# Design review: a nanobody against ribosomal protein bL9

The target is large ribosomal subunit protein bL9 from Planctomycetota. Its site combines largely hydrophobic strands with loops bearing several acidic side chains.

Target sequence: MTTRKMRTPTFPRLPKGPNGGIQLMLIQNVEHLGKAGDVVEVKPGHANNYLLPEGLAIVATDHHKRMVDKHRAKLAEIEKQRLASLRQLADQLSKQSINVEANANDEGHLYGSVGATEIVSALKANGFTITSEQVRLEGVLKELGLYTVKIQLHQEVGTELKVWVVPTAAN

Starting nanobody: EVQLVESGGGLVQPGRSLTLSCAASGSIADSDLVGWYRQAPGKQRELVAAIRREDTIYADSVKGRFTISRDNAKNSIYLQMNSLRPEDTALYYCARLINSRRNRLYWGQGTQVTVSS

Modelled complex:
């Protein structure tokens, strides 16, 4: 029937694992069982009445496991390259200073404020594309000064940016 | 009352250097934010450089050519301008934010720099 023949067989039951259960590969995260890509061994009832019919898992044949392993390896390499790029960006941002010009009174209090939106705009003017969600402020900046602002590019990649809030020239 | 006085401007040929000075009437602390702005004819005033403690920032148009410095003992802020270009022609202003219990922002009156053949 299948070489690599574990395919759409007419077998009356699924292939058994080392402990007598059914070996499945999860294609979605399943609470209390595993993450997408994990190979798990489950009782036949759980496989046949829930995991397979609901599309949460597939039978772990050697051919299928090799295809999924190849795909998982490719995805892992893409993520590794993405994280390396983000770390390079984080390094560039840590060496960068940007200025935001703002109107202030004689005591350096801003008439408006400087928030994530203004910082994102200043970064864009300096050739950096960052979202407002990546800018971590506890509120808005209301005074002139030099600030160290946290930029969270990724859950695992954070950095700091020096932001100069400086006066606009007024006559 | 103006507490900052700029000097050192003048007419200079392209490629030459000038040093601007800004004399402050009071002591300058490292925590003060001090900087230079310029305004060319028909344009808005723009930041040229600023310094606070060891941190500096420069406008992209002057990076590598201009250097801001301060001498707290002489109550002075400097702008060393090298490799001057005609587009550097402007009125240059000194600005100071005194960072104390009561912050104060001061501006100088400006000194003219003209770069032409």
């Amino acid at each position: 029937m299948t070489t690599r023949k574990m395919r759409t067989p007419t077998f009356p039951r699924l292939p058994k694992g080392p402990n007598g259960g059914i070996q499945l590969m999860l294609i979605q995260n399943v609470e209390h069982l595993g993450k997408a890509g994990d190979v798990v061994e489950v009782k036949p009832g759980h496989a046949n009445n829930y995991l397979l019919p609901e599309g949460l898992a597939i039978v772990a044949t050697d051919h299928h496991k090799r295809m999924v392993d190849k795909h998982r390896a490719k995805l892992a390499e893409i993520e590794k390259q993405r994280l390396a790029s983000l770390r390079q960006l984080a390094d560039q941002l840590s060496k960068q200073s940007i200025n935001v010009e703002a109107n202030a009174n004689d005591e350096g209090h801003l008439y408006g404020s400087v928030g994530a939106t203004e910082i994102v705009s200043a970064l864009k003017a300096n050739g950096f594309t960052i979202t407002s969600e990546q800018v971590r402020l506890e509120g808005v900046l209301k005074e002139l000064g030099l600030y160290t602002v946290k930029i969270q590019l990724h859950q695992e990649v954070g950095t700091e940016l020096k932001v100069w809030v400086v006066p606009t020239a007024a006559n | 009352e103006v507490q900052l006085v700029e000097s050192g401007g003048g007419l200079v040929q392209p490629g030459r250097s000038l040093t601007l000075s800004c004399a402050a009437s009071g002591s300058i602390a490292d925590s003060d934010l001090v900087g230079w702005y310029r305004q060319a004819p028909g344009k808005q005033r723009e930041l040229v450089a600023a310094i606070r403690r060891e941190d500096t920032i420069y406008a992209d148009s002057v990076k590598g050519r201009f250097t801001i410095s301060r001498d707290n003992a002489k109550n002075s802020i400097y702008l060393q301008m090298n490799s001057l270009r005609p587009e550097d022609t402007a009125l240059y202003y000194c600005a100071r934010l005194i960072n104390s219990r009561r912050n104060r922002l001061y501006w100088g009156q400006g000194t003219q720099v003209t770069v032409s053949s």

All structures and outcomes here come from computed predictions, not from measurements. Numbering is sequential along each chain and follows no antibody scheme. Each trial is compared with the reference, the best design so far, beginning with the starting nanobody.

## Trial 1: R102G and R104E

In the binder's CDR3, Arg102 forms a salt bridge with target Glu107, while Arg104 grazes target Asp106 and Glu107. Under R102G and R104E, predicted binding is worse. The variant has no reliable pose, but removing two positive charges and adding a negative one plausibly suits this acidic loop poorly.

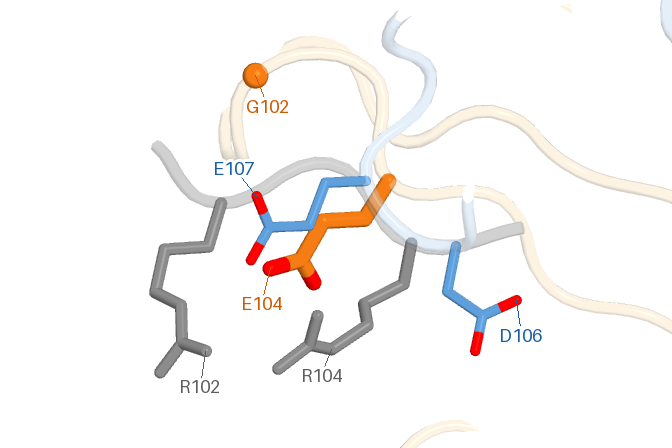
R102G and R104E beside target Asp106 and Glu107, with old side chains gray, new ones orange and target residues blue. Here and below, any dashes link polar atoms that lie close in one sampled model; only those that persist from model to model count as bonds in the text.

## Trial 2: I57L and L97G

Ile57 in CDR2 rests against target Ser97, Ile98, Asn99 and Trp164, and Leu97 in CDR3 meets target Leu144. What I57L and L97G do is reduce predicted binding. The variant cannot be placed with confidence. Glycine may leave a hydrophobic gap and loosen CDR3, though its effect is not isolated.

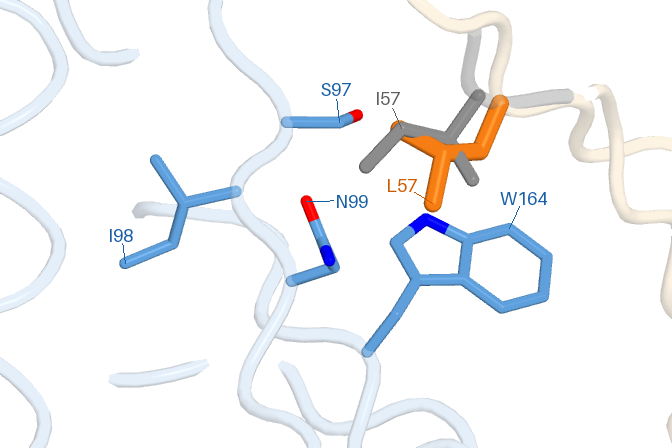
I57L with target Ser97, Ile98, Asn99 and Trp164.

## Trial 3: L97I and R102T

These replacements reshape the binder side chain on target Leu144 and remove the arginine paired with target Glu107. Against the reference, the variant's computed binding is judged worse.

Ile97 keeps the Leu144 contact, but Thr102 only brushes target Glu107 and Gly108. The lost salt bridge may outweigh gains elsewhere, including a hydrogen bond from binder Asn103 to the backbone of Leu144.

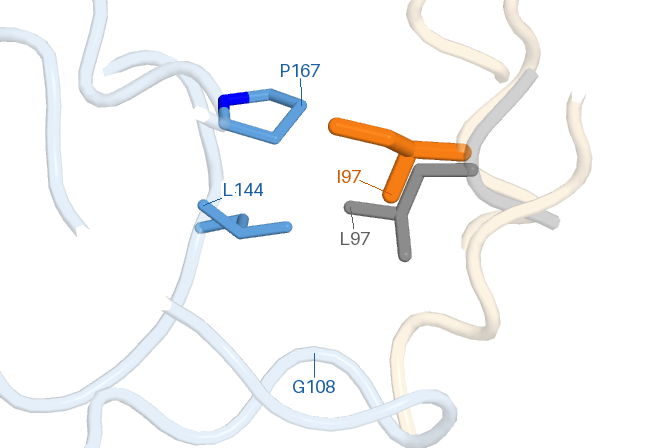
L97I with target Gly108, Leu144 and Pro167.

## Trial 4: I51F and D55M

In CDR2, Ile51 hardly reaches target Trp164, whereas Asp55 lies against target Leu146, Lys162 and Trp164 and forms a salt bridge with the lysine. Predicted binding strength for the variant seems far lower than for the reference. No dependable pose emerges. Methionine cannot keep the charge pair, and the bulky phenylalanine might also disturb CDR2.

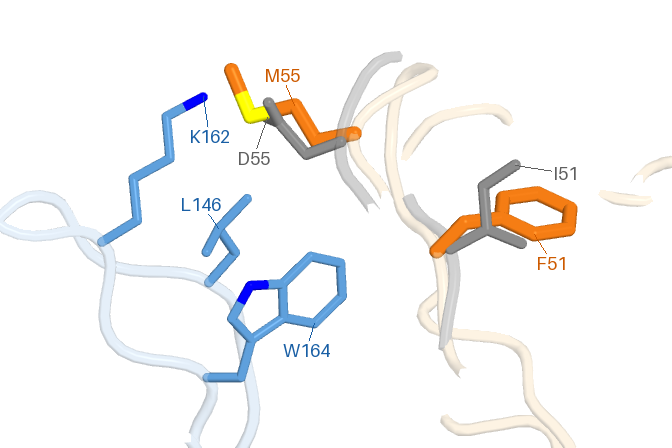
I51F and D55M laid onto the reference pose, with target Leu146, Lys162 and Trp164.

## Trial 5: I57L and N103K

I57L, on the target's strands, is now paired with a replacement of CDR3 Asn103, which touches target Glu107. Under these edits, modelled binding is better, and the variant becomes the reference.

Lys103 stays against Glu107 and adds a salt bridge to target Glu143, a likely source of the gain. Leu57 keeps target Ser97, Asn99 and Trp164 but leaves Ile98. Binder Leu97 meanwhile shifts from target Leu144 to Val166 and Pro167. Since Leu57 is tolerated here, glycine looks the likelier problem in trial 2.

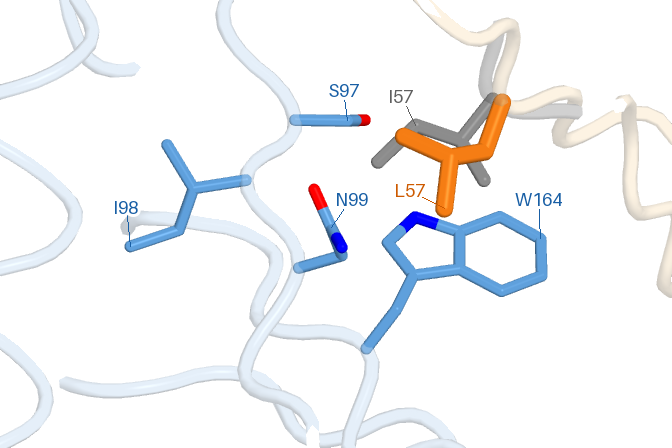
I57L with target Ser97, Ile98, Asn99 and Trp164.

## Trial 6: R52F and K103H

Phenylalanine replaces CDR2 Arg52, which lies across target Leu146 and Trp164, and histidine replaces the lysine paired with target Glu143. The effect is to reduce predicted binding. Phe52 keeps both partners, but His103 only skims the acidic loops. Histidine is shorter than lysine and mostly neutral, so the missing salt bridge is a plausible cause.

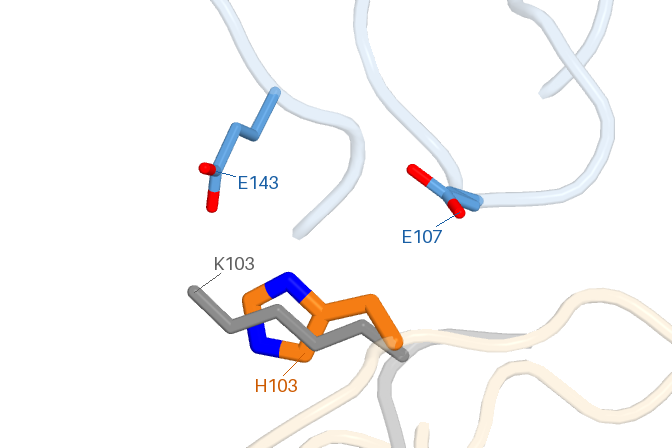
K103H with target Glu107 and Glu143.

## Trial 7: D55E and L97I

Binder Asp55 pairs with target Lys162, and binder Leu97 sits on target Val166 and Pro167. With each exchanged for a close chemical relative, computed binding is judged far worse than the reference's.

Glu55 retains the salt bridge and the packing. Ile97 moves to target Leu144, which binder Ile98 ceases to touch. These contacts do not explain so large a drop.

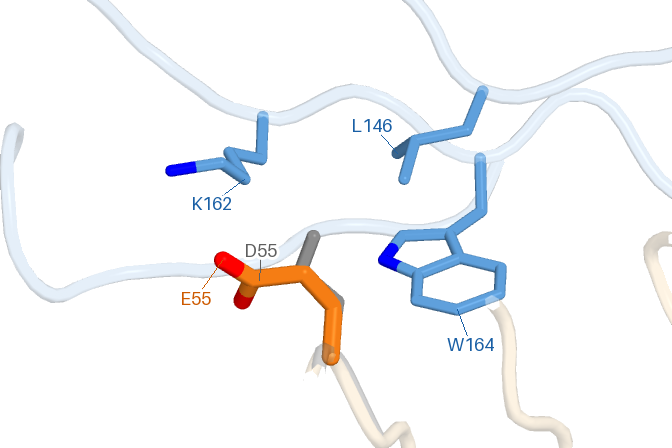
D55E with target Leu146, Lys162 and Trp164.

## Trial 8: K103Y and R104E

Both edits remove positive charge from CDR3, where Lys103 engages target Glu107 and Glu143, and Arg104 skirts target Asp106 and Glu107. Expected binding strength seems far lower than for the reference. Without a trustworthy pose, the reason is conjecture, but a lost salt bridge and repulsion from the acidic loops would agree with trial 1.

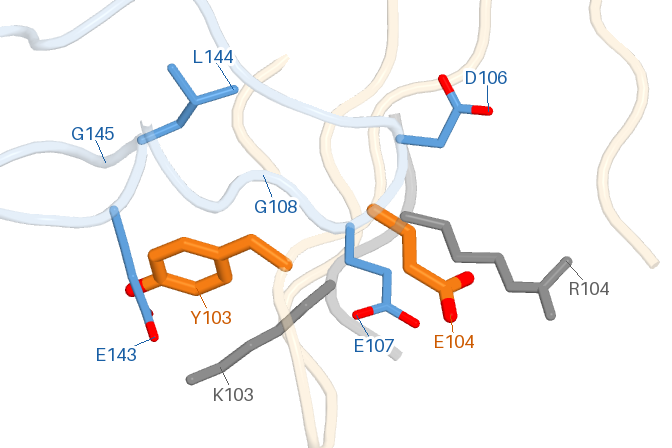
K103Y and R104E laid onto the reference pose, near target Asp106, Glu107 and Glu143.

## Trial 9: R52L and L97Y

Binder Arg52 covers target Leu146 and Trp164, while binder Leu97 contacts target Val166 and Pro167. Under R52L and L97Y, predicted binding is better, and both are carried forward.

Leu52 keeps the arginine's partners without bringing a charge to that hydrophobic patch. Tyr97 settles against target Gly108, Glu143 and Leu144, with hydrogen bonds to Glu143 and the backbone of target Glu107. A ring tipped with a hydroxyl probably suits this mixed surface, although either replacement could account for the gain.

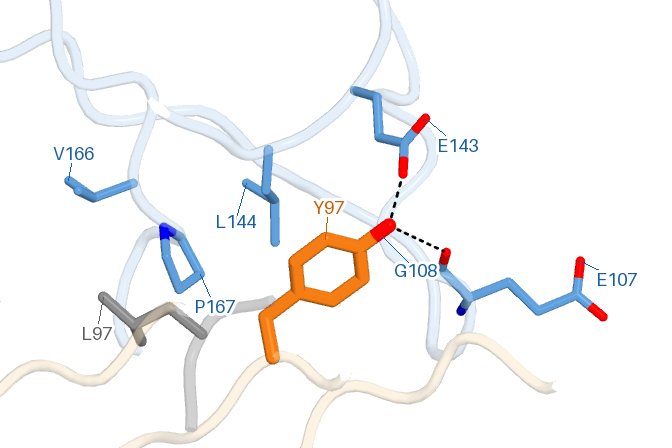
L97Y with target Glu107, Gly108, Glu143, Leu144, Val166 and Pro167.

## Trial 10: L52E and K103S

These edits put an acid in place of the leucine on target Leu146 and Trp164, and serine in place of the lysine bridging to target Glu143. What they do is weaken modelled binding.

Glu52 keeps Trp164 and hydrogen-bonds to the Leu146 backbone, while Ser103 makes only glancing contact with target Asp106 and Glu107. The new bond probably cannot repay the lost packing and salt bridge.

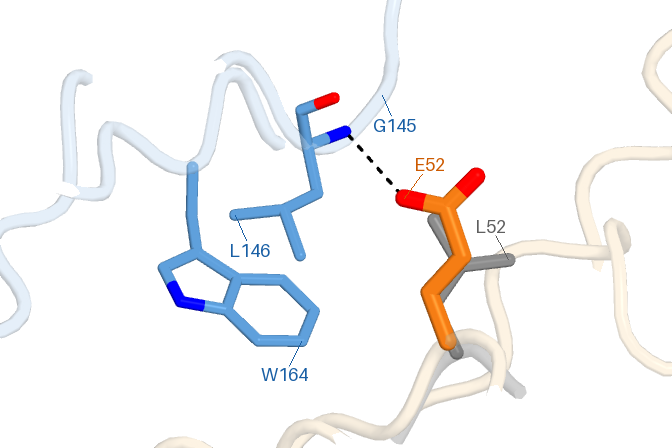
L52E with target Gly145, Leu146 and Trp164.

## Trial 11: T56Y and K103Y

CDR2 Thr56 scarcely meets target Trp164, and binder Lys103 contacts target Glu107 and Glu143. With tyrosine at both positions, predicted binding is judged worse than the reference's.

Tyr56 remains peripheral. Tyr103 touches both glutamates but forms no salt bridge, and binder Tyr97 loses its hold on Glu143. This suggests that contact alone cannot substitute for charge at position 103.

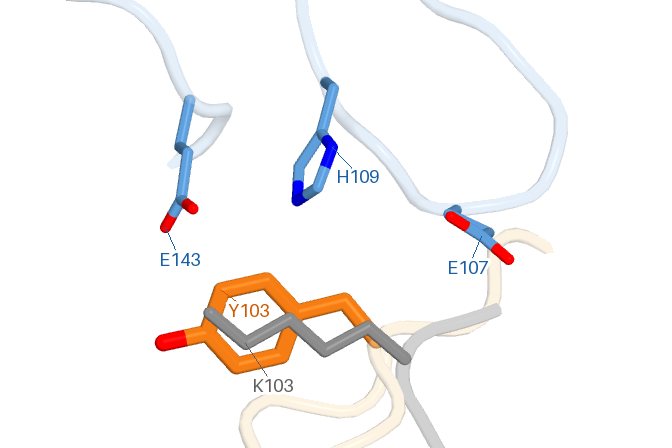
K103Y with target Glu107, His109 and Glu143.

## Trial 12: L33M and A50Y

Leu33 in CDR1 and Ala50 in CDR2 both touch target Trp164. Computed binding strength for the L33M and A50Y variant seems higher than for the reference, which it replaces.

Both new residues keep Trp164 and extend to target Val166, and Met33 also meets target Gly145. A flexible chain and a larger ring probably cover the hydrophobic strands more fully. The gain comes even though binder Tyr97 loses its hydrogen bond to target Glu143, so that bond appears dispensable.

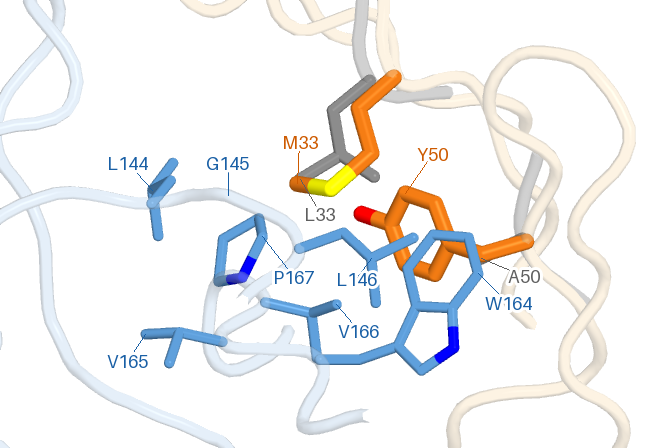
L33M and A50Y near target Gly145, Trp164 and Val166.

## Trial 13: I51Q and L105N

Binder Ile51 grazes target Trp164. CDR3 Leu105 lies against target Asp106, Leu144 and Pro167, sharing a backbone hydrogen bond with Asp106. Under the two polar replacements, predicted binding is worse.

Gln51 stays marginal, while Asn105 keeps the backbone bond but loses Leu144 and Pro167. Binder Met33 also leaves target Val166. Reduced hydrophobic packing is a likely cost.

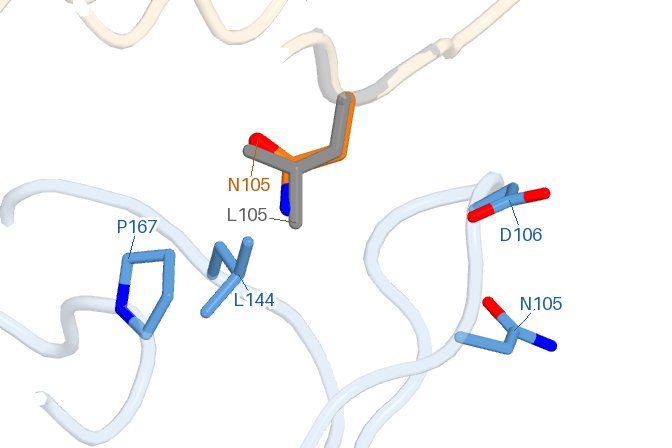
L105N with target Asn105, Asp106, Leu144 and Pro167.

## Trial 14: Y50L and L52F

Binder Tyr50 spans target Trp164 and Val166, and binder Leu52 spans target Leu146 and Trp164. Moving the aromatic ring from position 50 to 52 sharply reduces predicted binding.

Both positions keep their partners, though binder Met33 loses target Val166 and binder Leu105 stops packing against target Asp106. The shape of the fit around Trp164 may matter, as the contacts alone hardly explain the size of the loss.

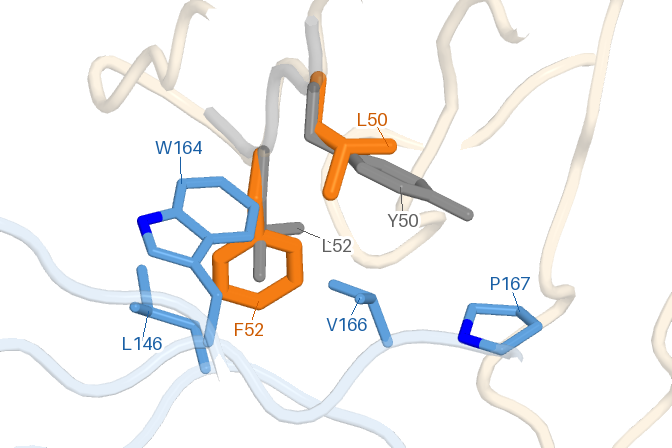
Y50L and L52F with target Leu146, Trp164, Val166 and Pro167.

## Trial 15: Y50I and K103Y

This pair replaces the ring on target Trp164 and Val166 and the lysine paired with target Glu143. Compared with the reference, modelled binding is judged far worse.

Ile50 keeps both partners, but Tyr103 only brushes target Asp106 and Glu107. A salt bridge from binder Arg102 to Glu107 appears without rescuing the design. The smaller side chain at 50 and the lost bridge to Glu143 may both contribute.

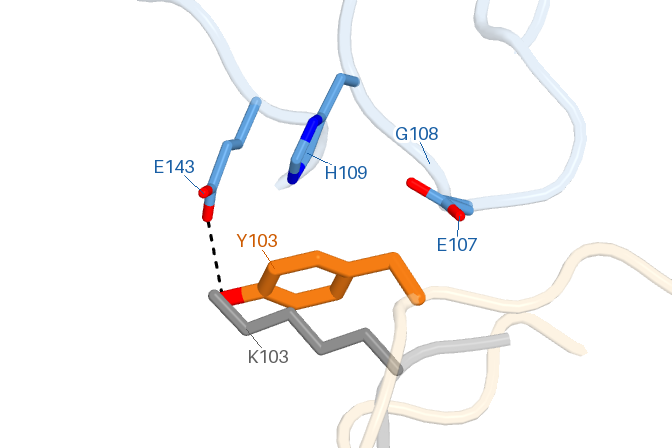
K103Y with target Glu107, Gly108, His109 and Glu143.

## Trial 16: M33W and Y97Q

Binder Met33 contacts target Gly145, Trp164 and Val166, and binder Tyr97 rests on target Gly108 and Leu144. Predicted binding strength for the variant seems far lower than for the reference.

Trp33 adds target Leu144 and Val165, while Gln97 keeps only Leu144. Elsewhere, packing against target Ser97, Asn99 and Asp106 diminishes. Tryptophan's bulk may displace the binder, or the ring at 97 may be missed.

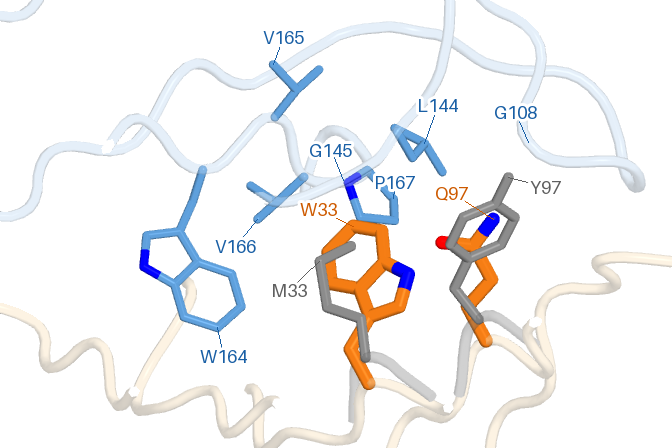
M33W and Y97Q near target Gly108, Leu144, Gly145, Trp164 and Val166.

## Trial 17: D55A and L105H

Binder Asp55 supplies the salt bridge to target Lys162, and binder Leu105 sits among target Asp106, Leu144 and Pro167. What D55A and L105H do is lower expected binding.

Ala55 touches only target Trp164. His105 keeps the backbone bond, Leu144 and Pro167, but no longer packs against Asp106. The lost charge pair is a plausible cause, though histidine may share the responsibility.

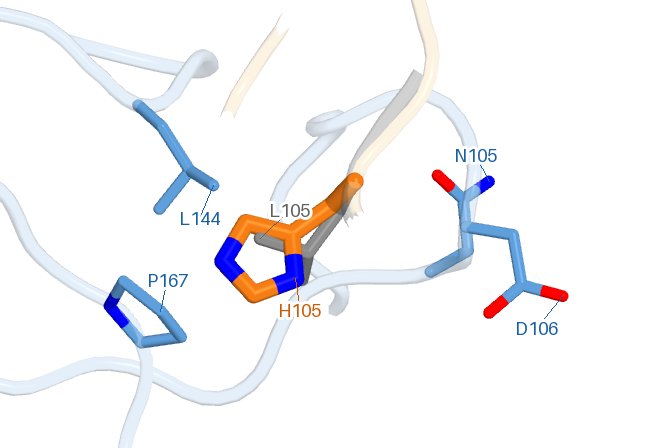
L105H with target Asn105, Asp106, Leu144 and Pro167.

## What this target wants from a binder

The best design comes from trial 12 and carries L33M, A50Y, R52L, I57L, L97Y and N103K. Its interface is modelled with confidence, and its predicted binding is far better than the starting nanobody's.

Final sequence: EVQLVESGGGLVQPGRSLTLSCAASGSIADSDMVGWYRQAPGKQRELVAYILREDTLYADSVKGRFTISRDNAKNSIYLQMNSLRPEDTALYYCARYINSRRKRLYWGQGTQVTVSS

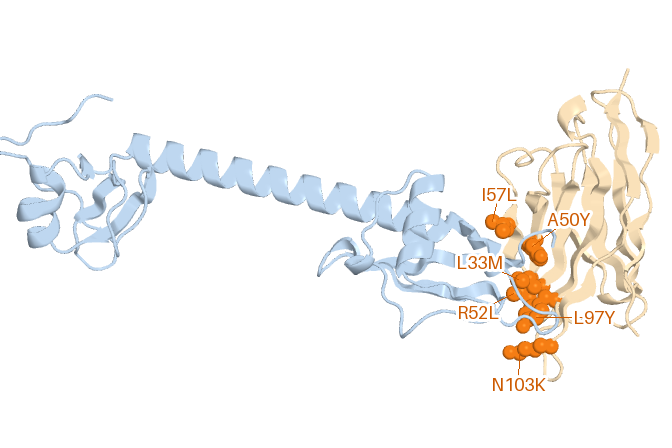
The final complex, with the target pale blue, the binder pale orange and side chains that differ from the start as orange spheres.

The predictions favor a close hydrophobic fit around target Trp164, Leu146 and Val166, supplied by binder Met33, Tyr50, Leu52 and Leu57. In CDR3, they favor an aromatic Tyr97 and a hydrophobic Leu105 against target Leu144. Framework residues Tyr37, Arg45 and Trp107 support the interface at target Pro167 and Ala169.

They also favor complementary charges beside that patch: a short acid, binder Asp55, facing target Lys162, and a long basic side chain, binder Lys103, reaching target Glu143.

The predictions disfavor variants that put an acid at binder position 52 or 104, remove the charge at 55 or 103, or give up the ring at 50 or 97. Neither extra bulk, as in M33W, nor close similarity, as in D55E with L97I, is a safe assumption. Because every trial changes two residues, these preferences for single positions remain inferences.